# Substitutions in a minibinder against the toxin HicA

Target, bacterial toxin HicA: MPRKLPQVSGDELLRALKRLGFVEQRQRGSHVHLKRLSDNRRLTVPIHKGKTIPPGTLRAILRDGELSVEDLIANL

Starting binder: EYAAYDLLYYELYRRDPDLADGIDDFFARSFERGIPDPDDPEFVALAAAAGFTPEQRREFARSYRREEYRYFRRYGREAFY

Computed backbone of the complex, before any changes:
Amino acid sequence: MPRKLPQVSGDELLRALKRLGFVEQRQRGSHVHLKRLSDNRRLTVPIHKGKTIPPGTLRAILRDGELSVEDLIANL
Amino acid sequence: EYAAYDLLYYELYRRDPDLADGIDDFFARSFERGIPDPDDPEFVALAAAAGFTPEQRREFARSYRREEYRYFRRYGREAFY
């Protein structure tokens, strides 16, 4: 069943990605760079306090992480 | 607005993280000197290598300055290294 893309902050996405196996490598300004150690996949997450991640950016992150919307929701 | 800047940065980082780091380094140095210039020849070259159109380059610089200057103000260059 397709799920609607949730509205999440960068901090919420970061927490979910860590639960999904990503490890924070460093932060450069507002961008946190992560790597999943199982396959060395890299992602970056924008952290802008009090703001939700734009839907296009969130979709790109999920696509590149090979994560479904359901994976994200389950780990929020 | 944050949508176009964040997506451009994300897509660049995915394709070429060294180039994304170079852009971050340019802005960190520019913040020390004042207001980053989107028409600075160094940034024009970096943006061209990143595949940005001139419109994307200018909007990227405006958004980057707006969103990242607060990190520079709070932490200095350390926020970008």

All structures and effects here are computed, not measured, with each outcome resting on a score for the predicted interface.

## Trial 1: Y5P+E67N

The predicted effect of Y5P+E67N is negative. Neither design docks convincingly, so contacts cannot explain it, though proline, lacking a backbone NH, may disturb the binder's first helix. The starting design remains the template for further substitutions.

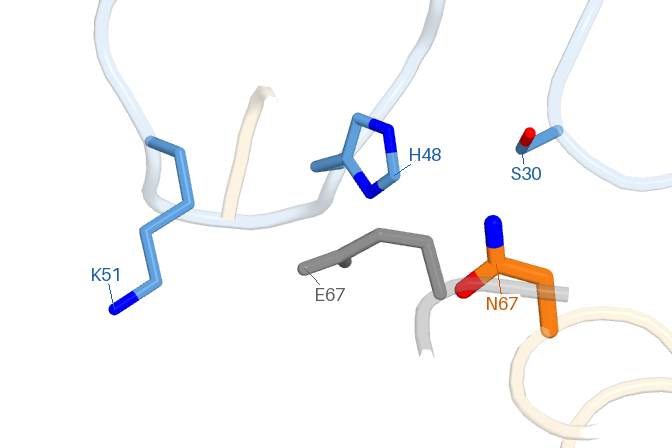
E67N near target Ser30, His48 and Lys51, with the old side chain gray, the new one orange and target residues blue. Throughout, dashed lines are the polar contacts of just the one model drawn; the discussion ignores those that don't recur across predictions.

## Trial 2: E68L+F80Y

E68L+F80Y leaves the score about level. With no reliable placement before or after, this says little about the binder's fourth helix or terminal loop, where these residues sit. The template stays.

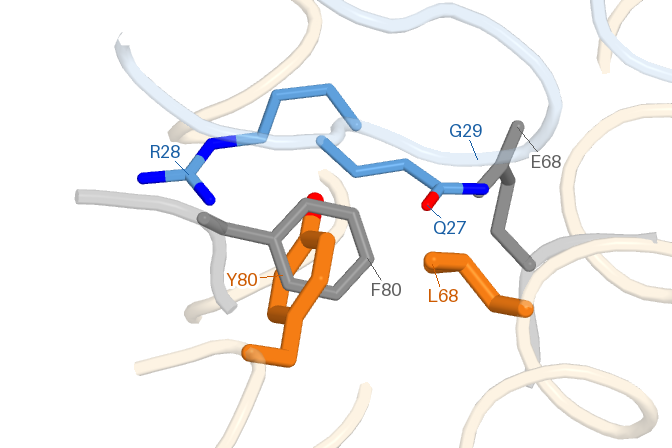
F80Y and E68L near target Gln27, Arg28 and Gly29, with the old binder overlaid on the new pose.

## Trial 3: A3G+R14Q+D24E

A3G+R14Q+D24E is predicted to strengthen binding and becomes the template. A defined complex now emerges. In the binder's first helix, Gln14 hydrogen-bonds with target Arg42 and Asp64. Binder Glu24, in the second helix, lies against target Arg28, while binder Gly3 has no lasting contact.

Replacing arginine with neutral glutamine may relieve repulsion from target Arg42, but no substitution can be credited alone.

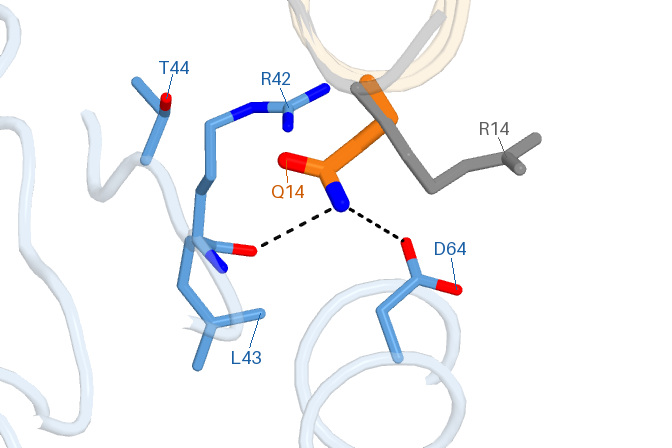
R14Q beside target Arg42, Leu43, Thr44 and Asp64.

## Trial 4: P17E+E68Y

P17E+E68Y is far inferior by the score and is dropped. In the template, binder Pro17 rests against target Arg42, and binder Glu68 hydrogen-bonds to the side chain and backbone of target Ser30. The variant has no dependable placement. A bulky tyrosine may be unable to reproduce the carboxylate's bonds, although losing proline could also alter the second helix.

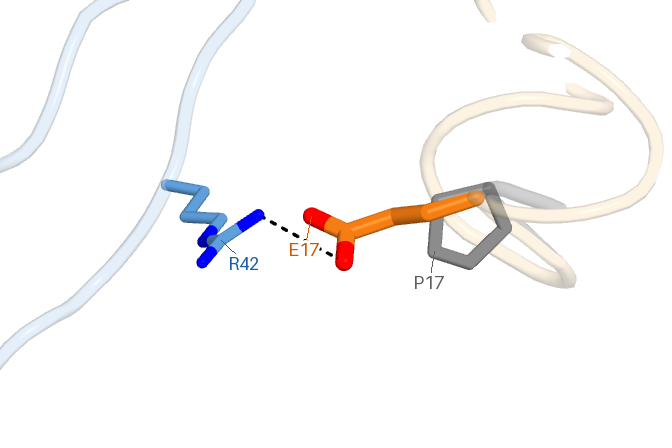
P17E beside target Arg42.

## Trial 5: Y5A+E11R+R65G

The predicted effect of Y5A+E11R+R65G is positive, making this the new template. Binder positions 5 and 65 have no persistent target contact in either design. Binder Glu11 formed a salt bridge with target Arg63 but sat near the like-charged Asp64; its replacement merely grazes target Ala60.

Binder Tyr13 gains a backbone hydrogen bond to target Arg42 and contact with Thr44, while binder Tyr2 loses target Pro46 and Thr52. Relieving repulsion may outweigh the lost salt bridge, though the substitutions are not separated.

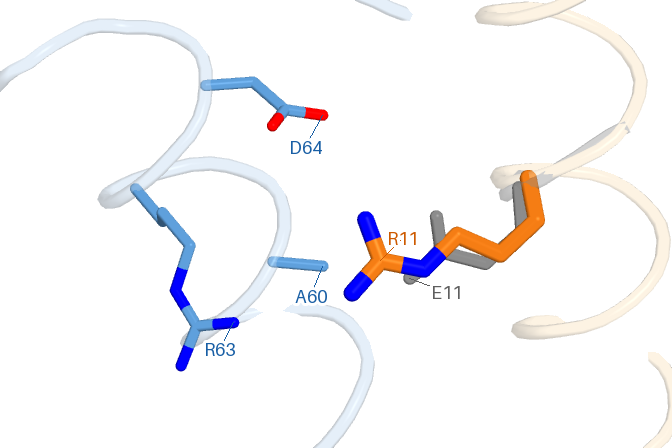
E11R near target Ala60, Arg63 and Asp64.

## Trial 6: Y2F+D25S+E68R

Y2F+D25S+E68R is predicted to weaken binding greatly, and the template is kept. Binder Tyr2 had hydrogen-bonded to target His48, binder Asp25 had paired with target Arg28, and binder Glu68 had held target Ser30. The substitutions remove a hydroxyl, neutralize one acid and reverse the other's charge. Any of these could explain why the complex is no longer well defined.

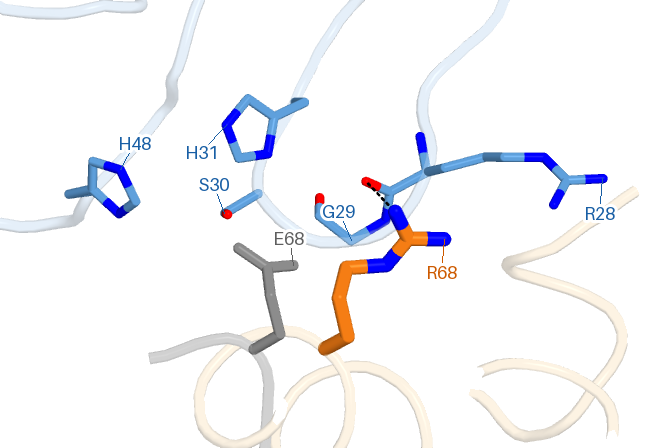
E68R near target Arg28, Gly29, Ser30, His31 and His48.

## Trial 7: E68I+Y71R+A79R

With E68I+Y71R+A79R, the score is far inferior and the template stands. The variant does not dock reliably. Isoleucine cannot supply binder Glu68's side-chain bonds to target Ser30. Binder Tyr71 had hydrogen-bonded to target Gln27 and covered Gly29 and Ser30, while binder Ala79 had bonded backbone to backbone with that glycine. Long, charged arginines may fit poorly against this target loop.

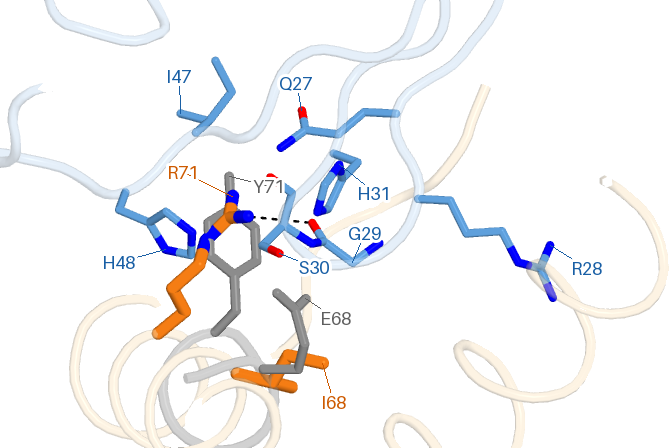
Y71R and E68I around target Gln27, Gly29, Ser30 and His48.

## Trial 8: R11H+P17T+E67H

R11H+P17T+E67H leaves predicted binding essentially unchanged and is not adopted. Binder His11 brushes target Ala60 as arginine did, and binder Thr17 retains proline's contact with target Arg42. Binder His67 stays against target His48 without glutamate's hydrogen bond.

Elsewhere, binder Glu1 and Tyr2 gain bonds to target His48 and Pro46, respectively, while binder Gln14 loses its bond to target Asp64. These shifts may offset one another.

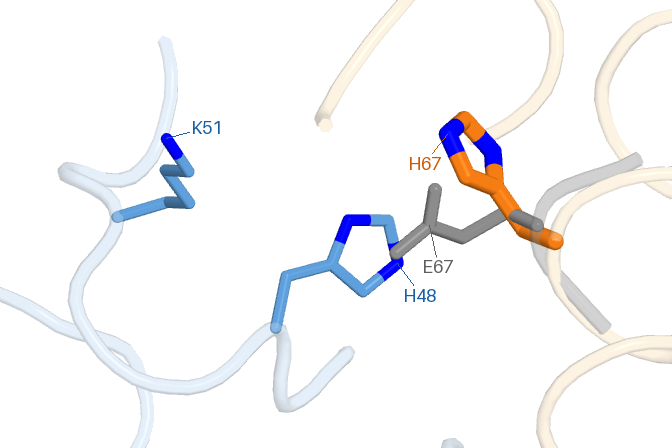
E67H beside target His48 and Lys51.

## Trial 9: R11Y+Y13F

The predicted effect of R11Y+Y13F is strongly negative, so the template is retained. Binder Tyr11 makes fuller contact with target Ala60. Binder Phe13 keeps target His33, Arg42 and Thr44, but loses Leu43 and the backbone bond to Arg42. Neighboring Gln14 loses its packing with target Arg42 and its bond to Asp64.

The lost bond at position 13 did not involve tyrosine's hydroxyl, which suggests that the helix has shifted. Either substitution could be responsible.

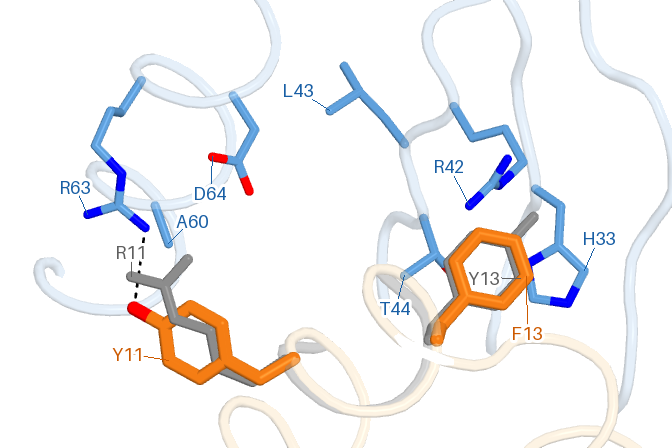
Y13F and R11Y near target His33, Arg42, Leu43, Thr44 and Ala60.

## Trial 10: Y2M+F80T

Y2M+F80T is predicted to weaken binding and is set aside. Binder Met2 still touches target His48, but lacks tyrosine's hydrogen bond to it and contact with Pro54. Binder Thr80 stays beside target Gly29 but loses the backbone bond to Arg28, and binder Ala79 loses its bond to Gly29. The aromatic rings may help seat both ends of the binder.

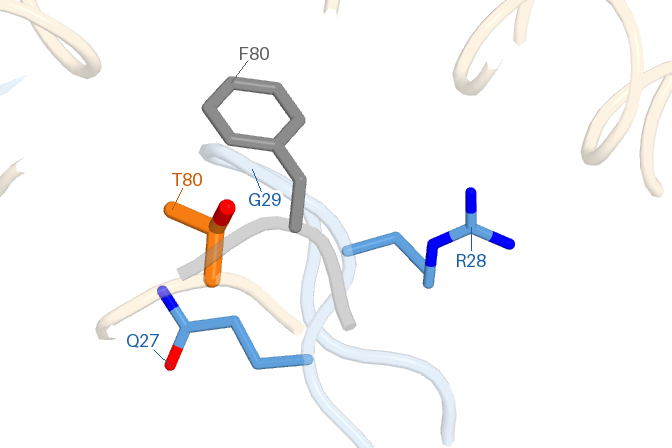
F80T near target Gln27, Arg28 and Gly29.

## Trial 11: R11I+Q14E

By the score, R11I+Q14E is much inferior, and the template stays. No convincing complex forms. Binder Arg11 had little target contact, whereas binder Gln14 bonded with target Arg42 and Asp64. Glutamate keeps glutamine's shape but cannot donate side-chain hydrogen bonds and may repel Asp64. That is a plausible cause, though isoleucine may contribute.

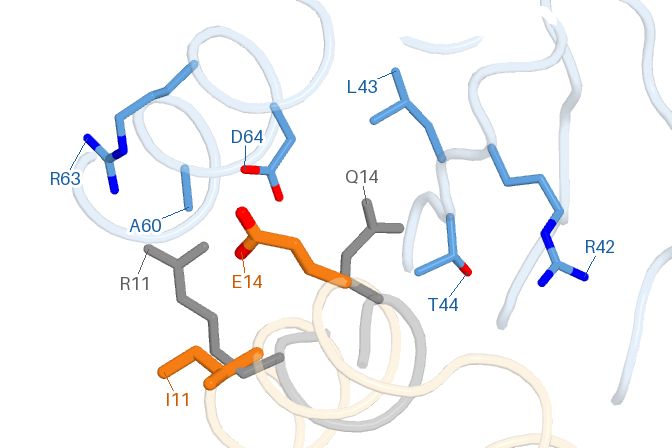
Q14E and R11I near target Arg42, Ala60, Arg63 and Asp64.

## Trial 12: Y9D+Y10E+R15Q

Y9D+Y10E+R15Q is predicted to weaken binding sharply and is not kept. Binder Tyr9 had covered target His31, His33 and Thr44. Binder Tyr10 had reached target Thr44, Ala60 and Ile61 and hydrogen-bonded to Asp64, while binder Arg15 only skimmed target Arg42.

The variant's placement is uncertain. Smaller, charged side chains probably cannot replace the rings' broad contact, and they are costly to bury.

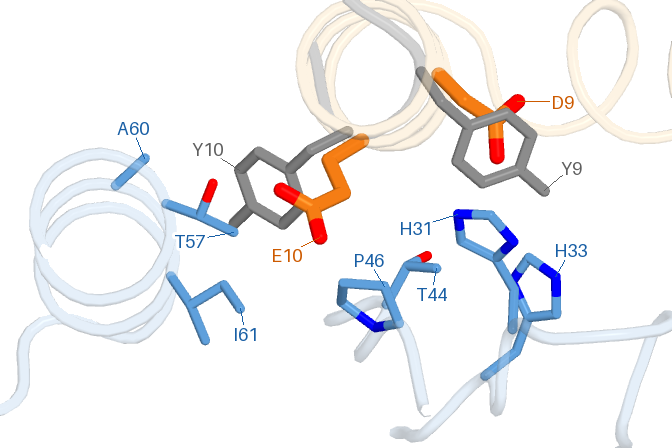
Y10E and Y9D facing target His31, His33, Thr44, Ala60 and Ile61.

## Trial 13: R11I+Y71E+A79L

For R11I+Y71E+A79L, the predicted effect is strongly negative, leaving the template in place. Docking is again unreliable. Glutamate lacks the flat face that binder Tyr71 laid over target Gly29 and Ser30, and leucine may crowd binder Ala79's backbone approach to Gly29. However, R11I also appeared in trial 11, so it could contribute to both declines.

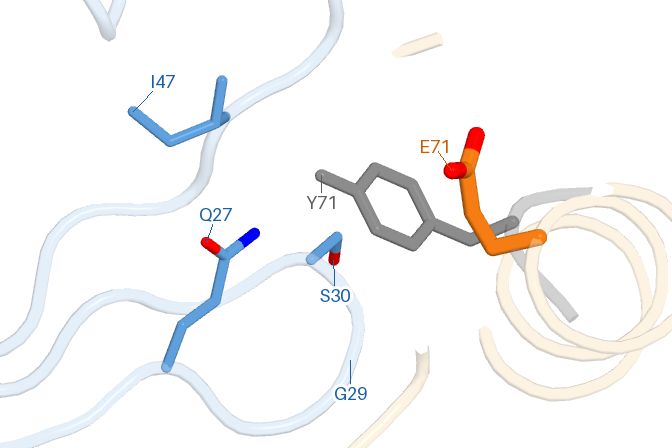
Y71E near target Gln27, Gly29, Ser30 and Ile47.

## Trial 14: R11Q+Y13Q+F80R

R11Q+Y13Q+F80R is inferior by the score and is not carried forward. Binder Gln11 loses the faint contact with target Ala60. Binder Gln13 reaches only target His33, giving up Arg42, Leu43 and Thr44, and binder Tyr9 and Gln14 lose packing too. Binder Arg80 brings a positive charge against target Arg28 and loses the backbone bond to it. Reduced coverage and repulsion may both matter.

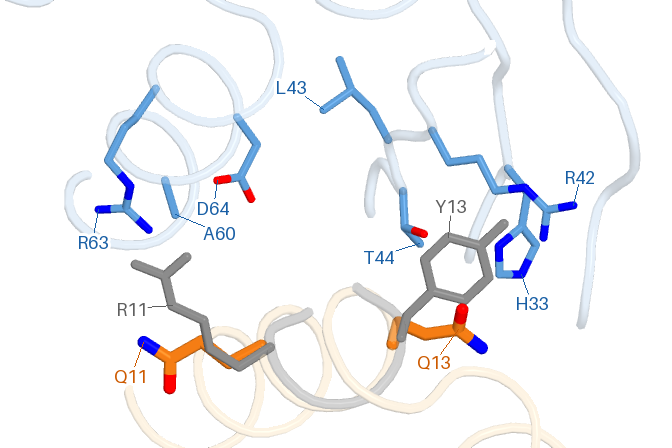
Y13Q and R11Q near target His33, Arg42, Leu43, Thr44 and Ala60.

## Trial 15: Y64F+R70E

Y64F+R70E is superior by the score and becomes the template. In the fourth helix, binder Phe64 preserves tyrosine's contact with target His31, so the hydroxyl seems dispensable. Binder Arg70 had sat near target Lys51, and Glu70 removes that like-charge pairing without making a steady contact.

Binder Asp6 gains a hydrogen bond to target His31, and binder Tyr10 gains target Leu43 and Thr57. Binder Tyr9 loses target His33, and binder Gln14 loses its bond to target Asp64. Reduced repulsion may help the binder settle, though neither substitution is tested alone.

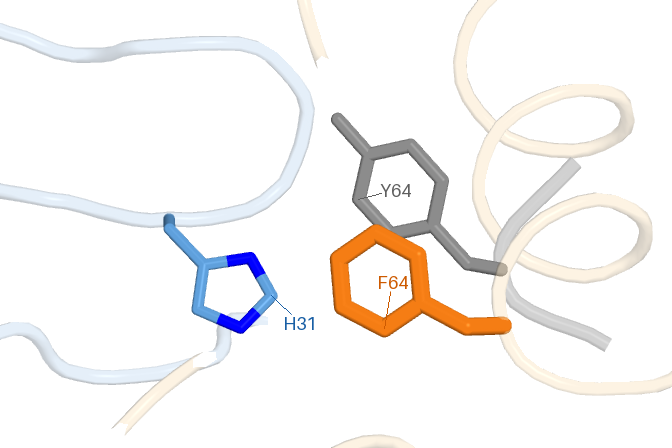
Y64F beside target His31.

## Trial 16: Y2F+D6E+E24R

Y2F+D6E+E24R is predicted to weaken binding substantially, and the template holds. Binder Phe2 still meets target His48 and Pro54 but cannot make the hydroxyl's hydrogen bond. The longer binder Glu6 keeps the bond to target His31 and loses the one to Thr57.

Binder Arg24 adds bonds to target His31 and the Arg28 backbone, yet binder Asp21 loses packing with Arg28, and binder Tyr9 and Tyr10 lose contacts. The new bonds may not repay this disruption or the positive charge beside target Arg28.

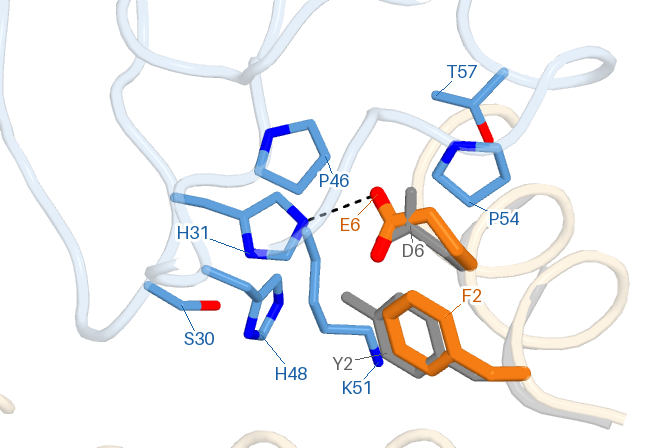
D6E and Y2F near target His31, Pro46, His48, Pro54 and Thr57.

## Trial 17: S63H+R74E

The predicted effect of S63H+R74E is negligible, and the template is unchanged. Binder position 63 has no stable target contact with either side chain. Binder position 74 only grazes target Lys49 before and after, perhaps too lightly for charge reversal to matter.

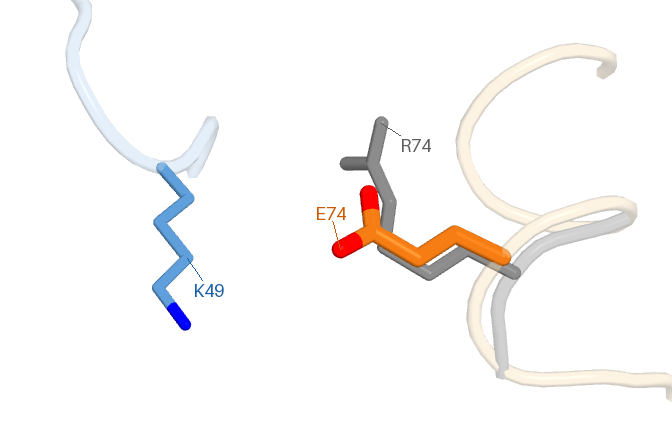
R74E near target Lys49.

## Trial 18: Y9R+Y10H

Y9R+Y10H is far inferior by the score and is discarded. Binder Arg9 hydrogen-bonds to target His31 and the Arg28 backbone but leaves Thr44. Binder His10 keeps target Ala60, Ile61 and Asp64 but loses Leu43, Thr44 and Thr57. Binder Asp6 and Tyr13 also lose bonds, to target Thr57 and Arg42, respectively. As in trial 12, polar replacements seem unable to make up for the tyrosines' coverage.

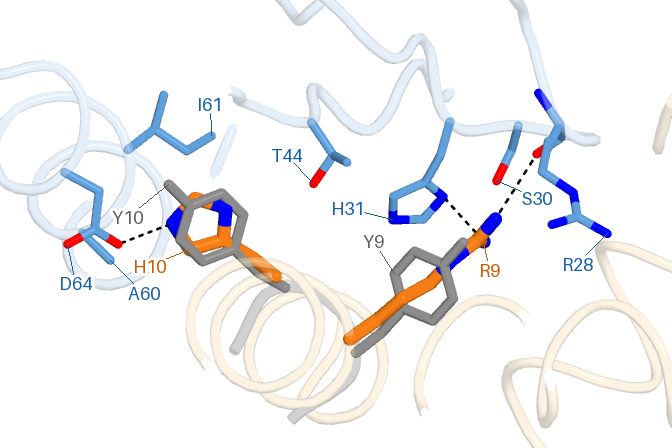
Y10H and Y9R near target Arg28, His31, Thr44, Ala60, Ile61 and Asp64.

## The final design

The best design comes from trial 15 and carries A3G+Y5A+E11R+R14Q+D24E+Y64F+R65G+R70E. It has a confidently modelled interface and is predicted to bind far more strongly than the start.

Final binder: EYGAADLLYYRLYQRDPDLADGIEDFFARSFERGIPDPDDPEFVALAAAAGFTPEQRREFARSFGREEYEYFRRYGREAFY

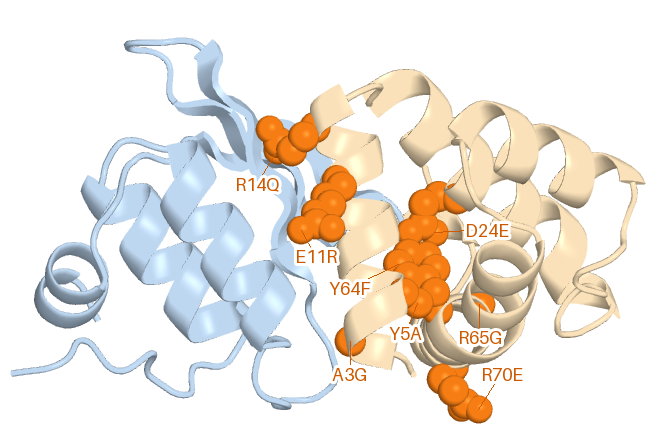
The final complex, with the target pale blue, the binder pale orange and side chains that differ from the start as orange spheres.

## What HicA wants from a binder

The predictions favor a first helix with tyrosines at binder positions 9, 10 and 13, spread across target His31, His33, Arg42 to Thr44 and the helix bearing Ala60 and Ile61. They also favor neutral Gln14 between target Arg42 and Asp64, Tyr2 bonding to target His48, and the short Asp6 bridging target His31 and Thr57.

Around target Arg28, the preferred binder residues are acidic: Asp21, Glu24 and Asp25. Along target Gln27 to His31, the favored set is Glu68 for hydrogen bonds, rings at 64, 71 and 80, and a small Ala79, with the binder's tail bonding through its backbone. Binder positions 63 and 74 appear tolerant.

The predictions argue against replacing the central tyrosines, giving up Glu68, or placing like charges near target Arg28, Lys51 or Asp64. Because substitutions always came in groups, these preferences for individual positions remain inferences.